Designing a minibinder against a DUF2188 domain-containing protein

The target is a DUF2188 domain-containing protein from Alphaproteobacteria.

Target sequence: MSRDNLYVEPRQDQWQVRSDNQQGDADLEIFDSKEAAVDAAILSAQNSAKRGRRGHVYVEESNGAFHLEREFEPGRI

Starting binder: SSLNLGPLSPAELAVIRRKADMARDRGNLAVRNRDLKRIEAAISELFELAAQVDKQKLFLMIINRFHRFRRRKEEIQAALASGKGSQ

Here is the predicted structure of the unmutated complex.
Amino acid sequence: MSRDNLYVEPRQDQWQVRSDNQQGDADLEIFDSKEAAVDAAILSAQNSAKRGRRGHVYVEESNGAFHLEREFEPGRI
Amino acid sequence: SSLNLGPLSPAELAVIRRKADMARDRGNLAVRNRDLKRIEAAISELFELAAQVDKQKLFLMIINRFHRFRRRKEEIQAALASGKGSQ
């Protein structure tokens, strides 16, 4: 089953969204707030679900571990 | 397995990128002029452009612009409310 994983992680005073891209082209965009980065990742995962792929958004906690923030299943038929 | 939707062609991506750049330029002018209606138009156009994009990097770049203009709109609205509502 296809899945688009998006990771929201802090970068100094900003927040990066990256994808699980095995070609090494993973760093997608840097946002000026966590709220903006998380919302953007959620929108991207929703777009993946509209296109038939499962979308997951992971957000980095203060201890460096990621938690699953949201998941979106592709629409049925 | 279902066939994956192919990426947009390079030409199609270039058109969307150009439109997003034009919306950014119009939005920046609108922010300078405190023109809330034109800021909202730029926000709406950016959101509609993002919906056409299957490439995550371009999608997120457009959404970043959307968020920045939305924040600038909120800042202008707050400044107007505090400056005008205090009379």

All structures and binding outcomes here are computed predictions, not measurements.

Q: What does N28K/A51F, in binder helices 1 and 2, do to the starting design?

A: It is predicted to strengthen binding and becomes the parent sequence, the best design so far. F51 keeps alanine's backbone hydrogen bond to target R51 and adds packing against target L43 and N47. Position 28 makes no stable contact either way, so the ring is the likelier cause, though neither edit is tested alone.

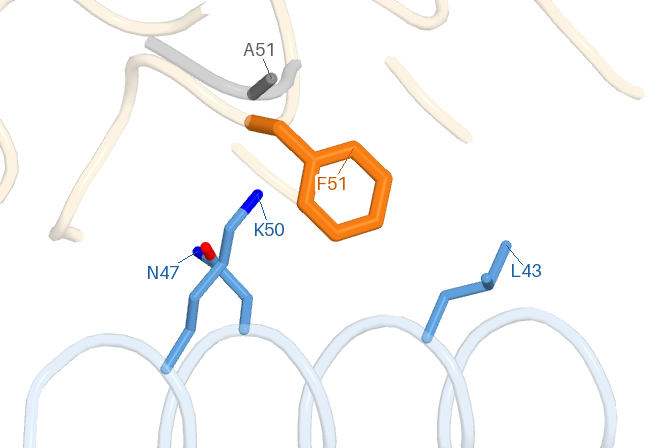
A51F near target L43, N47 and K50, with the old side chain gray, the new one orange and target residues blue. Dashes in these pictures mark polar contacts in a single prediction; the text follows the consensus of the predictions, so the two can differ.

Q: How does L5E/I63V, in the opening loop and helix 3, compare?

A: It comes out behind in the prediction. L5 lies against target R51 and hydrogen-bonds to it through the backbone, whereas E5 only grazes it. The smaller V63 still meets target A40 and L43, and binder F66 now reaches L43. Either edit could be responsible.

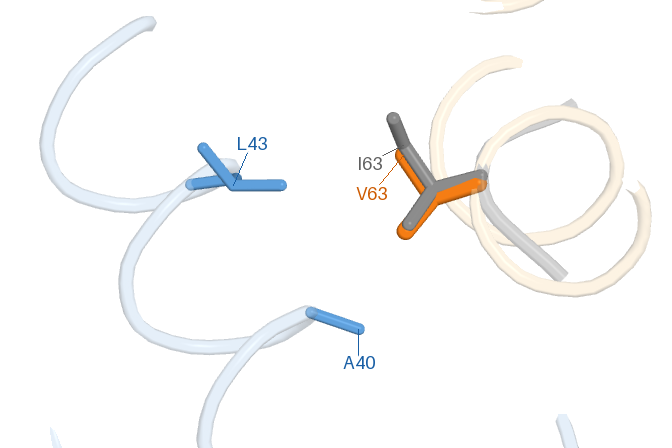
I63V with target A40 and L43.

Q: What about L60E in helix 3?

A: It is predicted to weaken binding sharply. L60 nestles against target V17, L28, A40 and S44, while the variant cannot be placed reliably. Burying a charge in this largely nonpolar patch is probably costly.

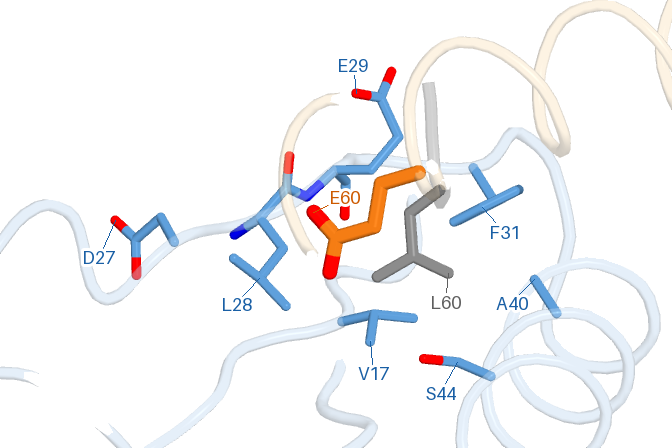
L60E overlaid on the parent's pose, near target V17, L28, A40 and S44.

Q: How does A50L in helix 2 fare?

A: It is expected to hurt badly. Neither residue makes a stable target contact, but binder F47 and F51 lose target L43, and F51 loses N47. New contacts from binder Q56 and K57 do not compensate. The extra bulk may displace helix 2.

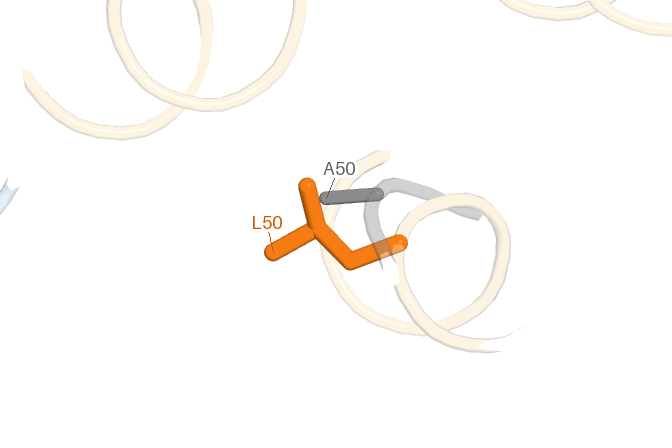
A50L, with no target residue close enough to draw.

Q: What happens with L60Q?

A: This edit is predicted to be strongly deleterious. Leucine's hydrophobic contacts again give way to an uncertain binding mode. Since glutamine is neutral, the site seems to reject polarity as well as charge.

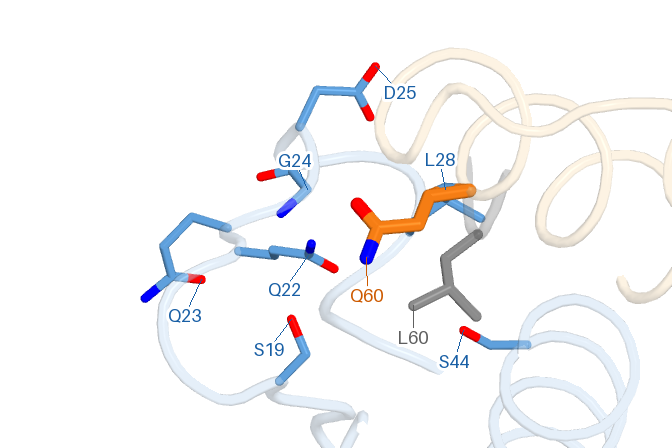
L60Q with target S19, D25, L28 and S44.

Q: What is the effect of L5A?

A: It is predicted to diminish binding. A5 loses leucine's packing and backbone hydrogen bond with target R51. Elsewhere, binder L60 loses target L28, while binder K57 and R71 gain contacts. The cost may come from the loop or from these wider shifts.

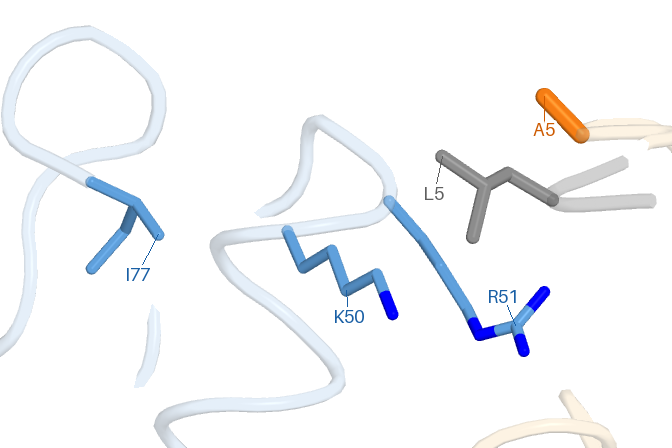
L5A near target K50, R51 and I77.

Q: And K57D in helix 3?

A: This variant falls behind in the prediction. K57 forms a salt bridge with target D25, and aspartate puts a like charge there instead. Repulsion plausibly outweighs a new backbone hydrogen bond from binder N4 to target R51.

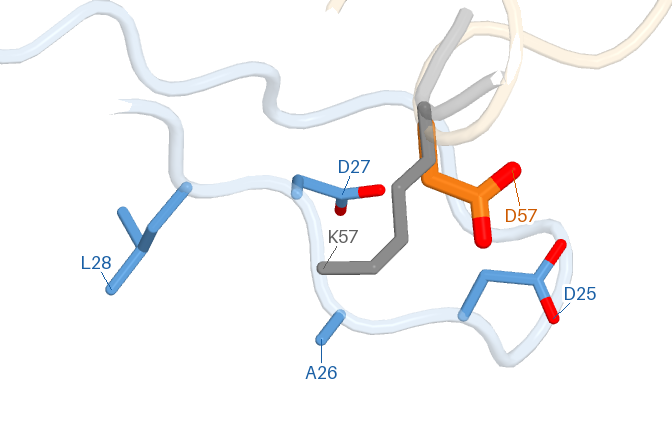
K57D beside target D25, A26, D27 and L28.

Q: What does V53E do in the loop between helices 2 and 3?

A: It is predicted to weaken binding greatly. V53 has a backbone hydrogen bond to target N47, while the variant has no dependable placement. Glutamate could make the same bond, so the contacts leave the loss unexplained.

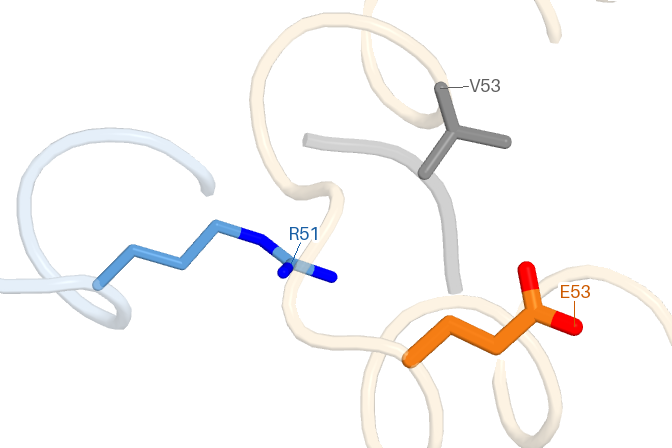
V53E overlaid on the parent's pose, near target R51.

Q: How does Q52E/N64Y, in helices 2 and 3, compare?

A: It comes out far behind in the prediction, with an uncertain binding mode. Q52 only brushes target R51, but N64 hydrogen-bonds to target E29 and the I30 backbone and rests against E29 and F31. Tyrosine may be too large there, though Q52E could contribute.

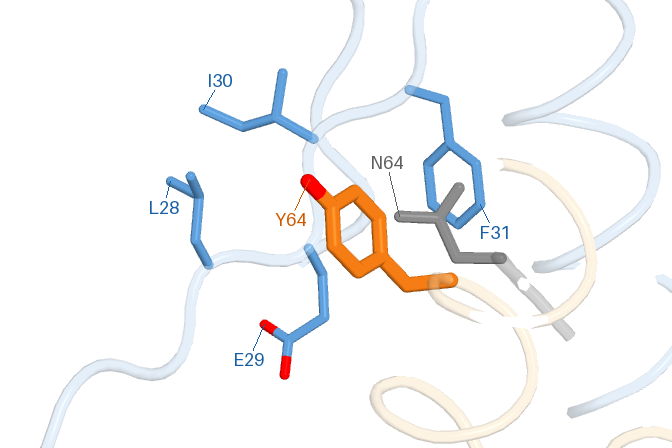
N64Y with target L28, E29, I30 and F31.

Q: What about L5V/I63Y?

A: The pair is expected to hurt. V5 lets go of target R51, while Y63 still contacts target A40 and L43. Despite new hydrogen bonds from binder Q56 and H67, binder F47 loses target L43, and F51 and V53 lose their backbone bonds. The larger ring may shift the binder, but its effect is not isolated.

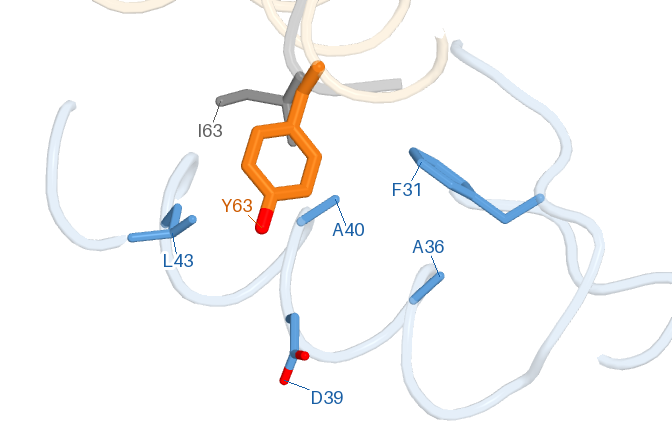
I63Y among target F31, A36, D39, A40 and L43.

Q: How does F47W in helix 2 fare?

A: It is predicted to be deleterious. Both rings touch target L43, but with tryptophan, binder L5 loses its packing against target R51 and binder F51 its backbone bond to that arginine. Although binder Q56 gains a hydrogen bond to target S44, the bulkier ring seems to unsettle its neighbours.

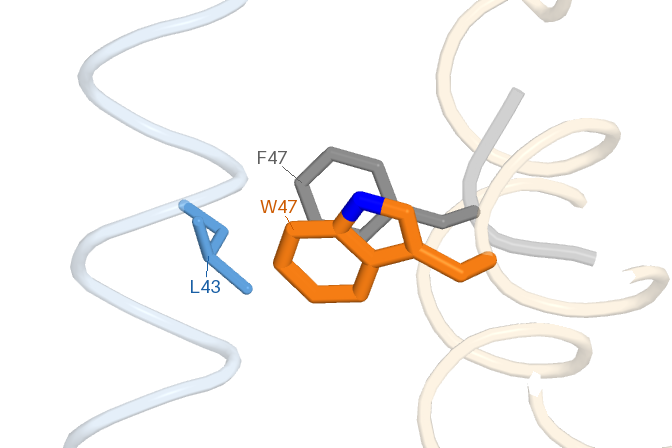
F47W beside target L43.

Q: What happens with Q56I in helix 3?

A: It is predicted to boost binding and becomes the parent sequence. Glutamine's hydrogen bond to target S19 gives way to isoleucine lying against target D4 and S19. Binder K57 gains target D27, while L60 loses target L28. Covering this strand surface may be worth more than a polar bond that competes with water.

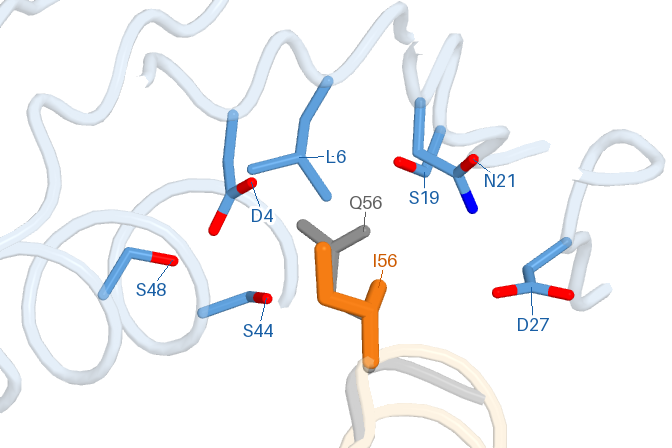
Q56I near target D4, L6, S19 and D27.

Q: What does I63Q/R71Q do in helix 3?

A: It is expected to hurt severely. Q63 keeps target A40 but trades L43 for F31, and binder N64 loses its hydrogen bond to target E29. Position 71 only skims target D32 either way. A polar group at the hydrophobic position 63 is the likelier cause, though the edits come together.

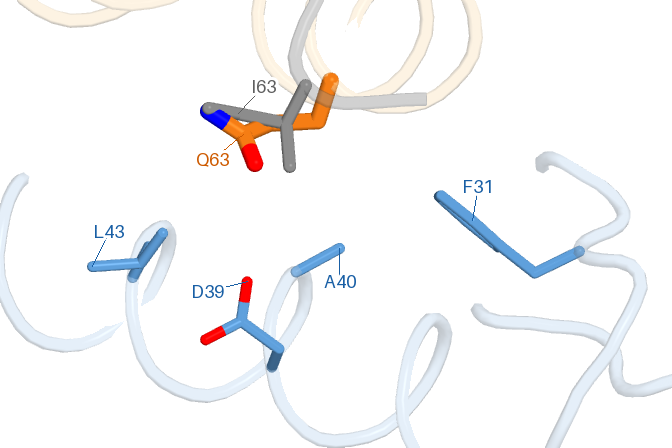
I63Q with target F31, D39, A40 and L43.

Q: How does L5V/N64H compare?

A: It trails the parent sequence in the prediction. V5 scarcely reaches target R51, where leucine contacts both K50 and R51. H64 keeps asparagine's packing and its bond to the target I30 backbone, but loses the hydrogen bond to target E29. Either loss could matter.

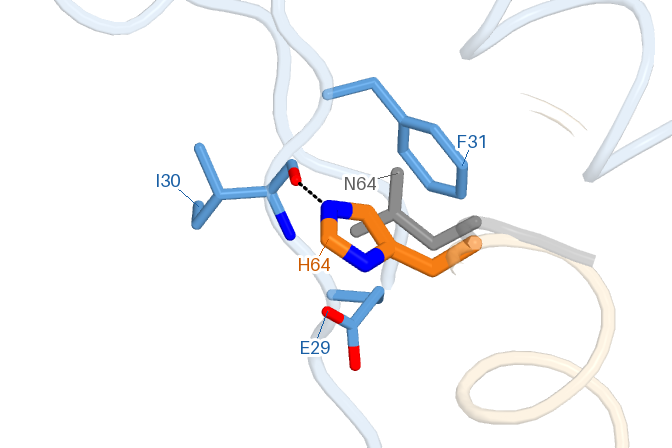
N64H beside target E29, I30 and F31.

Q: And F59H in helix 3?

A: Binding is predicted to weaken sharply. Both rings contact target L43, S44 and N47, so the contacts alone do not explain it. The smaller, more polar histidine probably covers this helix face less well.

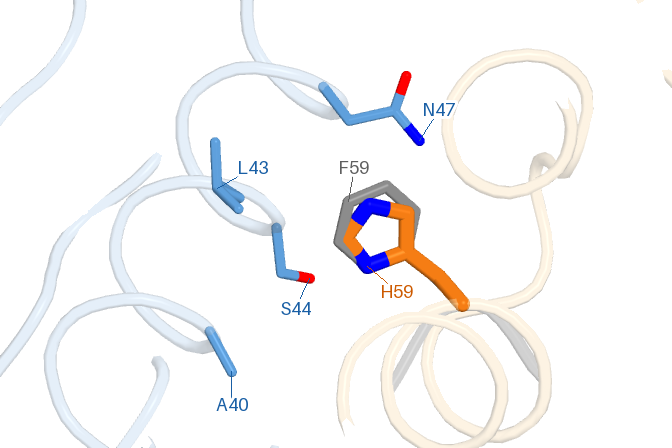
F59H with target A40, L43, S44 and N47.

Q: What is the effect of S1G at the binder's N-terminus?

A: It is predicted to be neutral and is not kept. Neither residue has a lasting contact with the target.

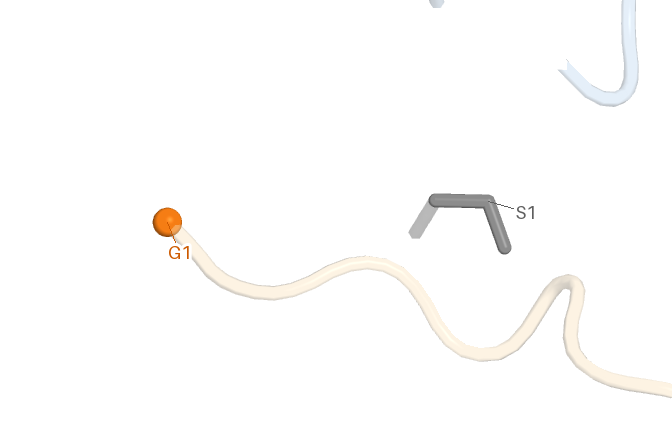
S1G, with the old binder overlaid on the new pose and no target residue close enough to draw.

Q: What about L60D?

A: It is predicted to diminish binding drastically. In this parent sequence L60 touches target V17, E29 and A40, while the variant cannot be placed with confidence. Aspartate probably leaves the hydrophobic site unfilled and brings like charge near target E29.

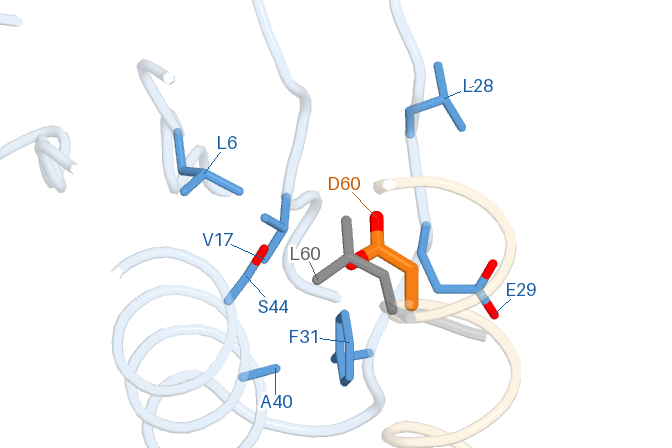
L60D overlaid on the parent's pose, near target V17, E29, F31 and A40.

Q: How does L5E/V53T fare?

A: It comes out about level in the prediction and is not kept. E5 loses target K50 and R51, while T53, shaped much like valine, preserves the backbone bonds to target N47 and R51. L5 may be dispensable in this parent sequence, or threonine may offset its loss.

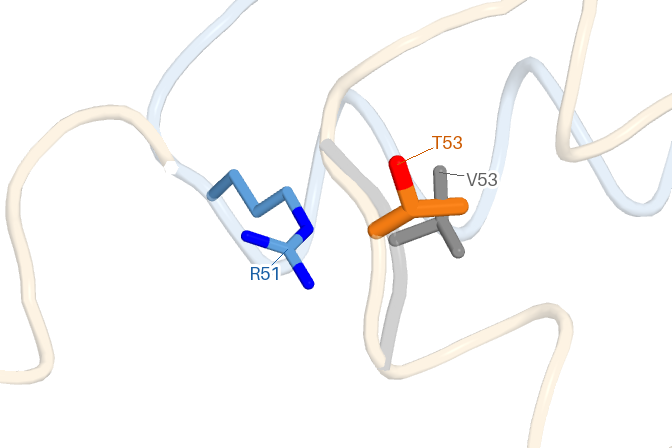
V53T near target R51.

Q: What does K57N/F59Y do?

A: The pair is predicted to be highly deleterious. N57 still touches target D27, and Y59 keeps phenylalanine's contacts while adding a hydrogen bond to the target L43 backbone. However, binder F47 and F51 lose target L43, and F51 loses N47. The hydroxyl may crowd these rings out, though K57N could share the cost.

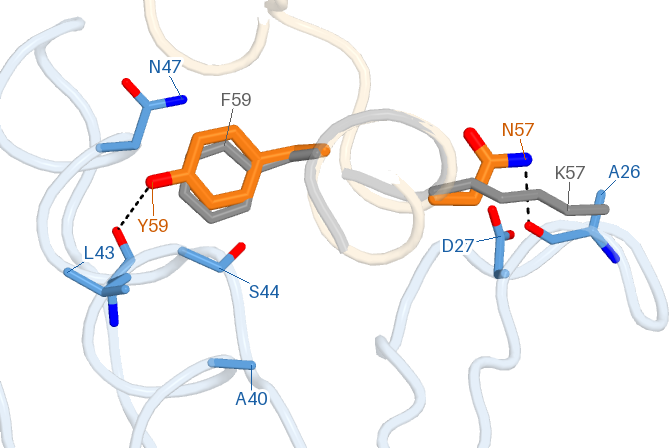
F59Y and K57N with target D27, L43, S44 and N47.

The best design overall carries N28K/A51F/Q56I. It has a confidently modelled interface and is predicted to bind far better than the start.

Final binder: SSLNLGPLSPAELAVIRRKADMARDRGKLAVRNRDLKRIEAAISELFELAFQVDKIKLFLMIINRFHRFRRRKEEIQAALASGKGSQ

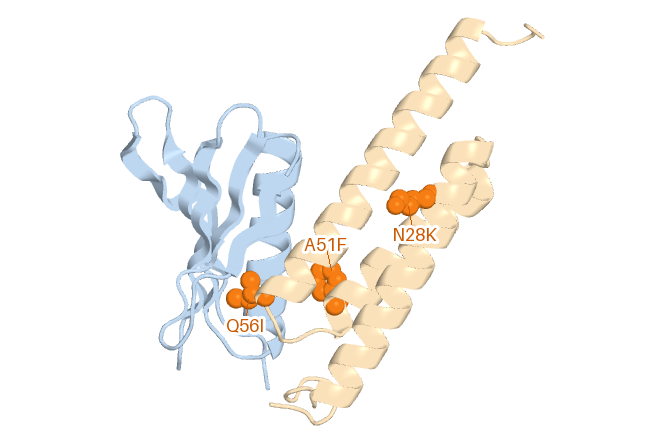
The final complex, with the target pale blue, the binder pale orange and side chains that differ from the start as orange spheres.

The predictions favor a hydrophobic core on the binder: phenylalanines at 47, 51 and 59 around target L43, isoleucine at 63 over target A40 and L43, leucine at 60 against target V17 and A40, and isoleucine at 56 over target D4 and S19.

Around that core, the favored design has binder N64 hydrogen-bonding to target E29 and I30, binder H67 to target D39, and binder R68 pairing with target D32, though H67 and R68 are never edited. Binder K57 suits the acidic stretch at target D25 and D27. Backbone bonds from binder residues 51 to 53 hold target N47 and R51, with less certain help from binder L5.

The predictions argue against polar residues at binder positions 59 and 60, and probably 63, against acidic ones at 53 and 57, and against extra bulk at 47 or at 50, even though 50 makes no stable contact with the target.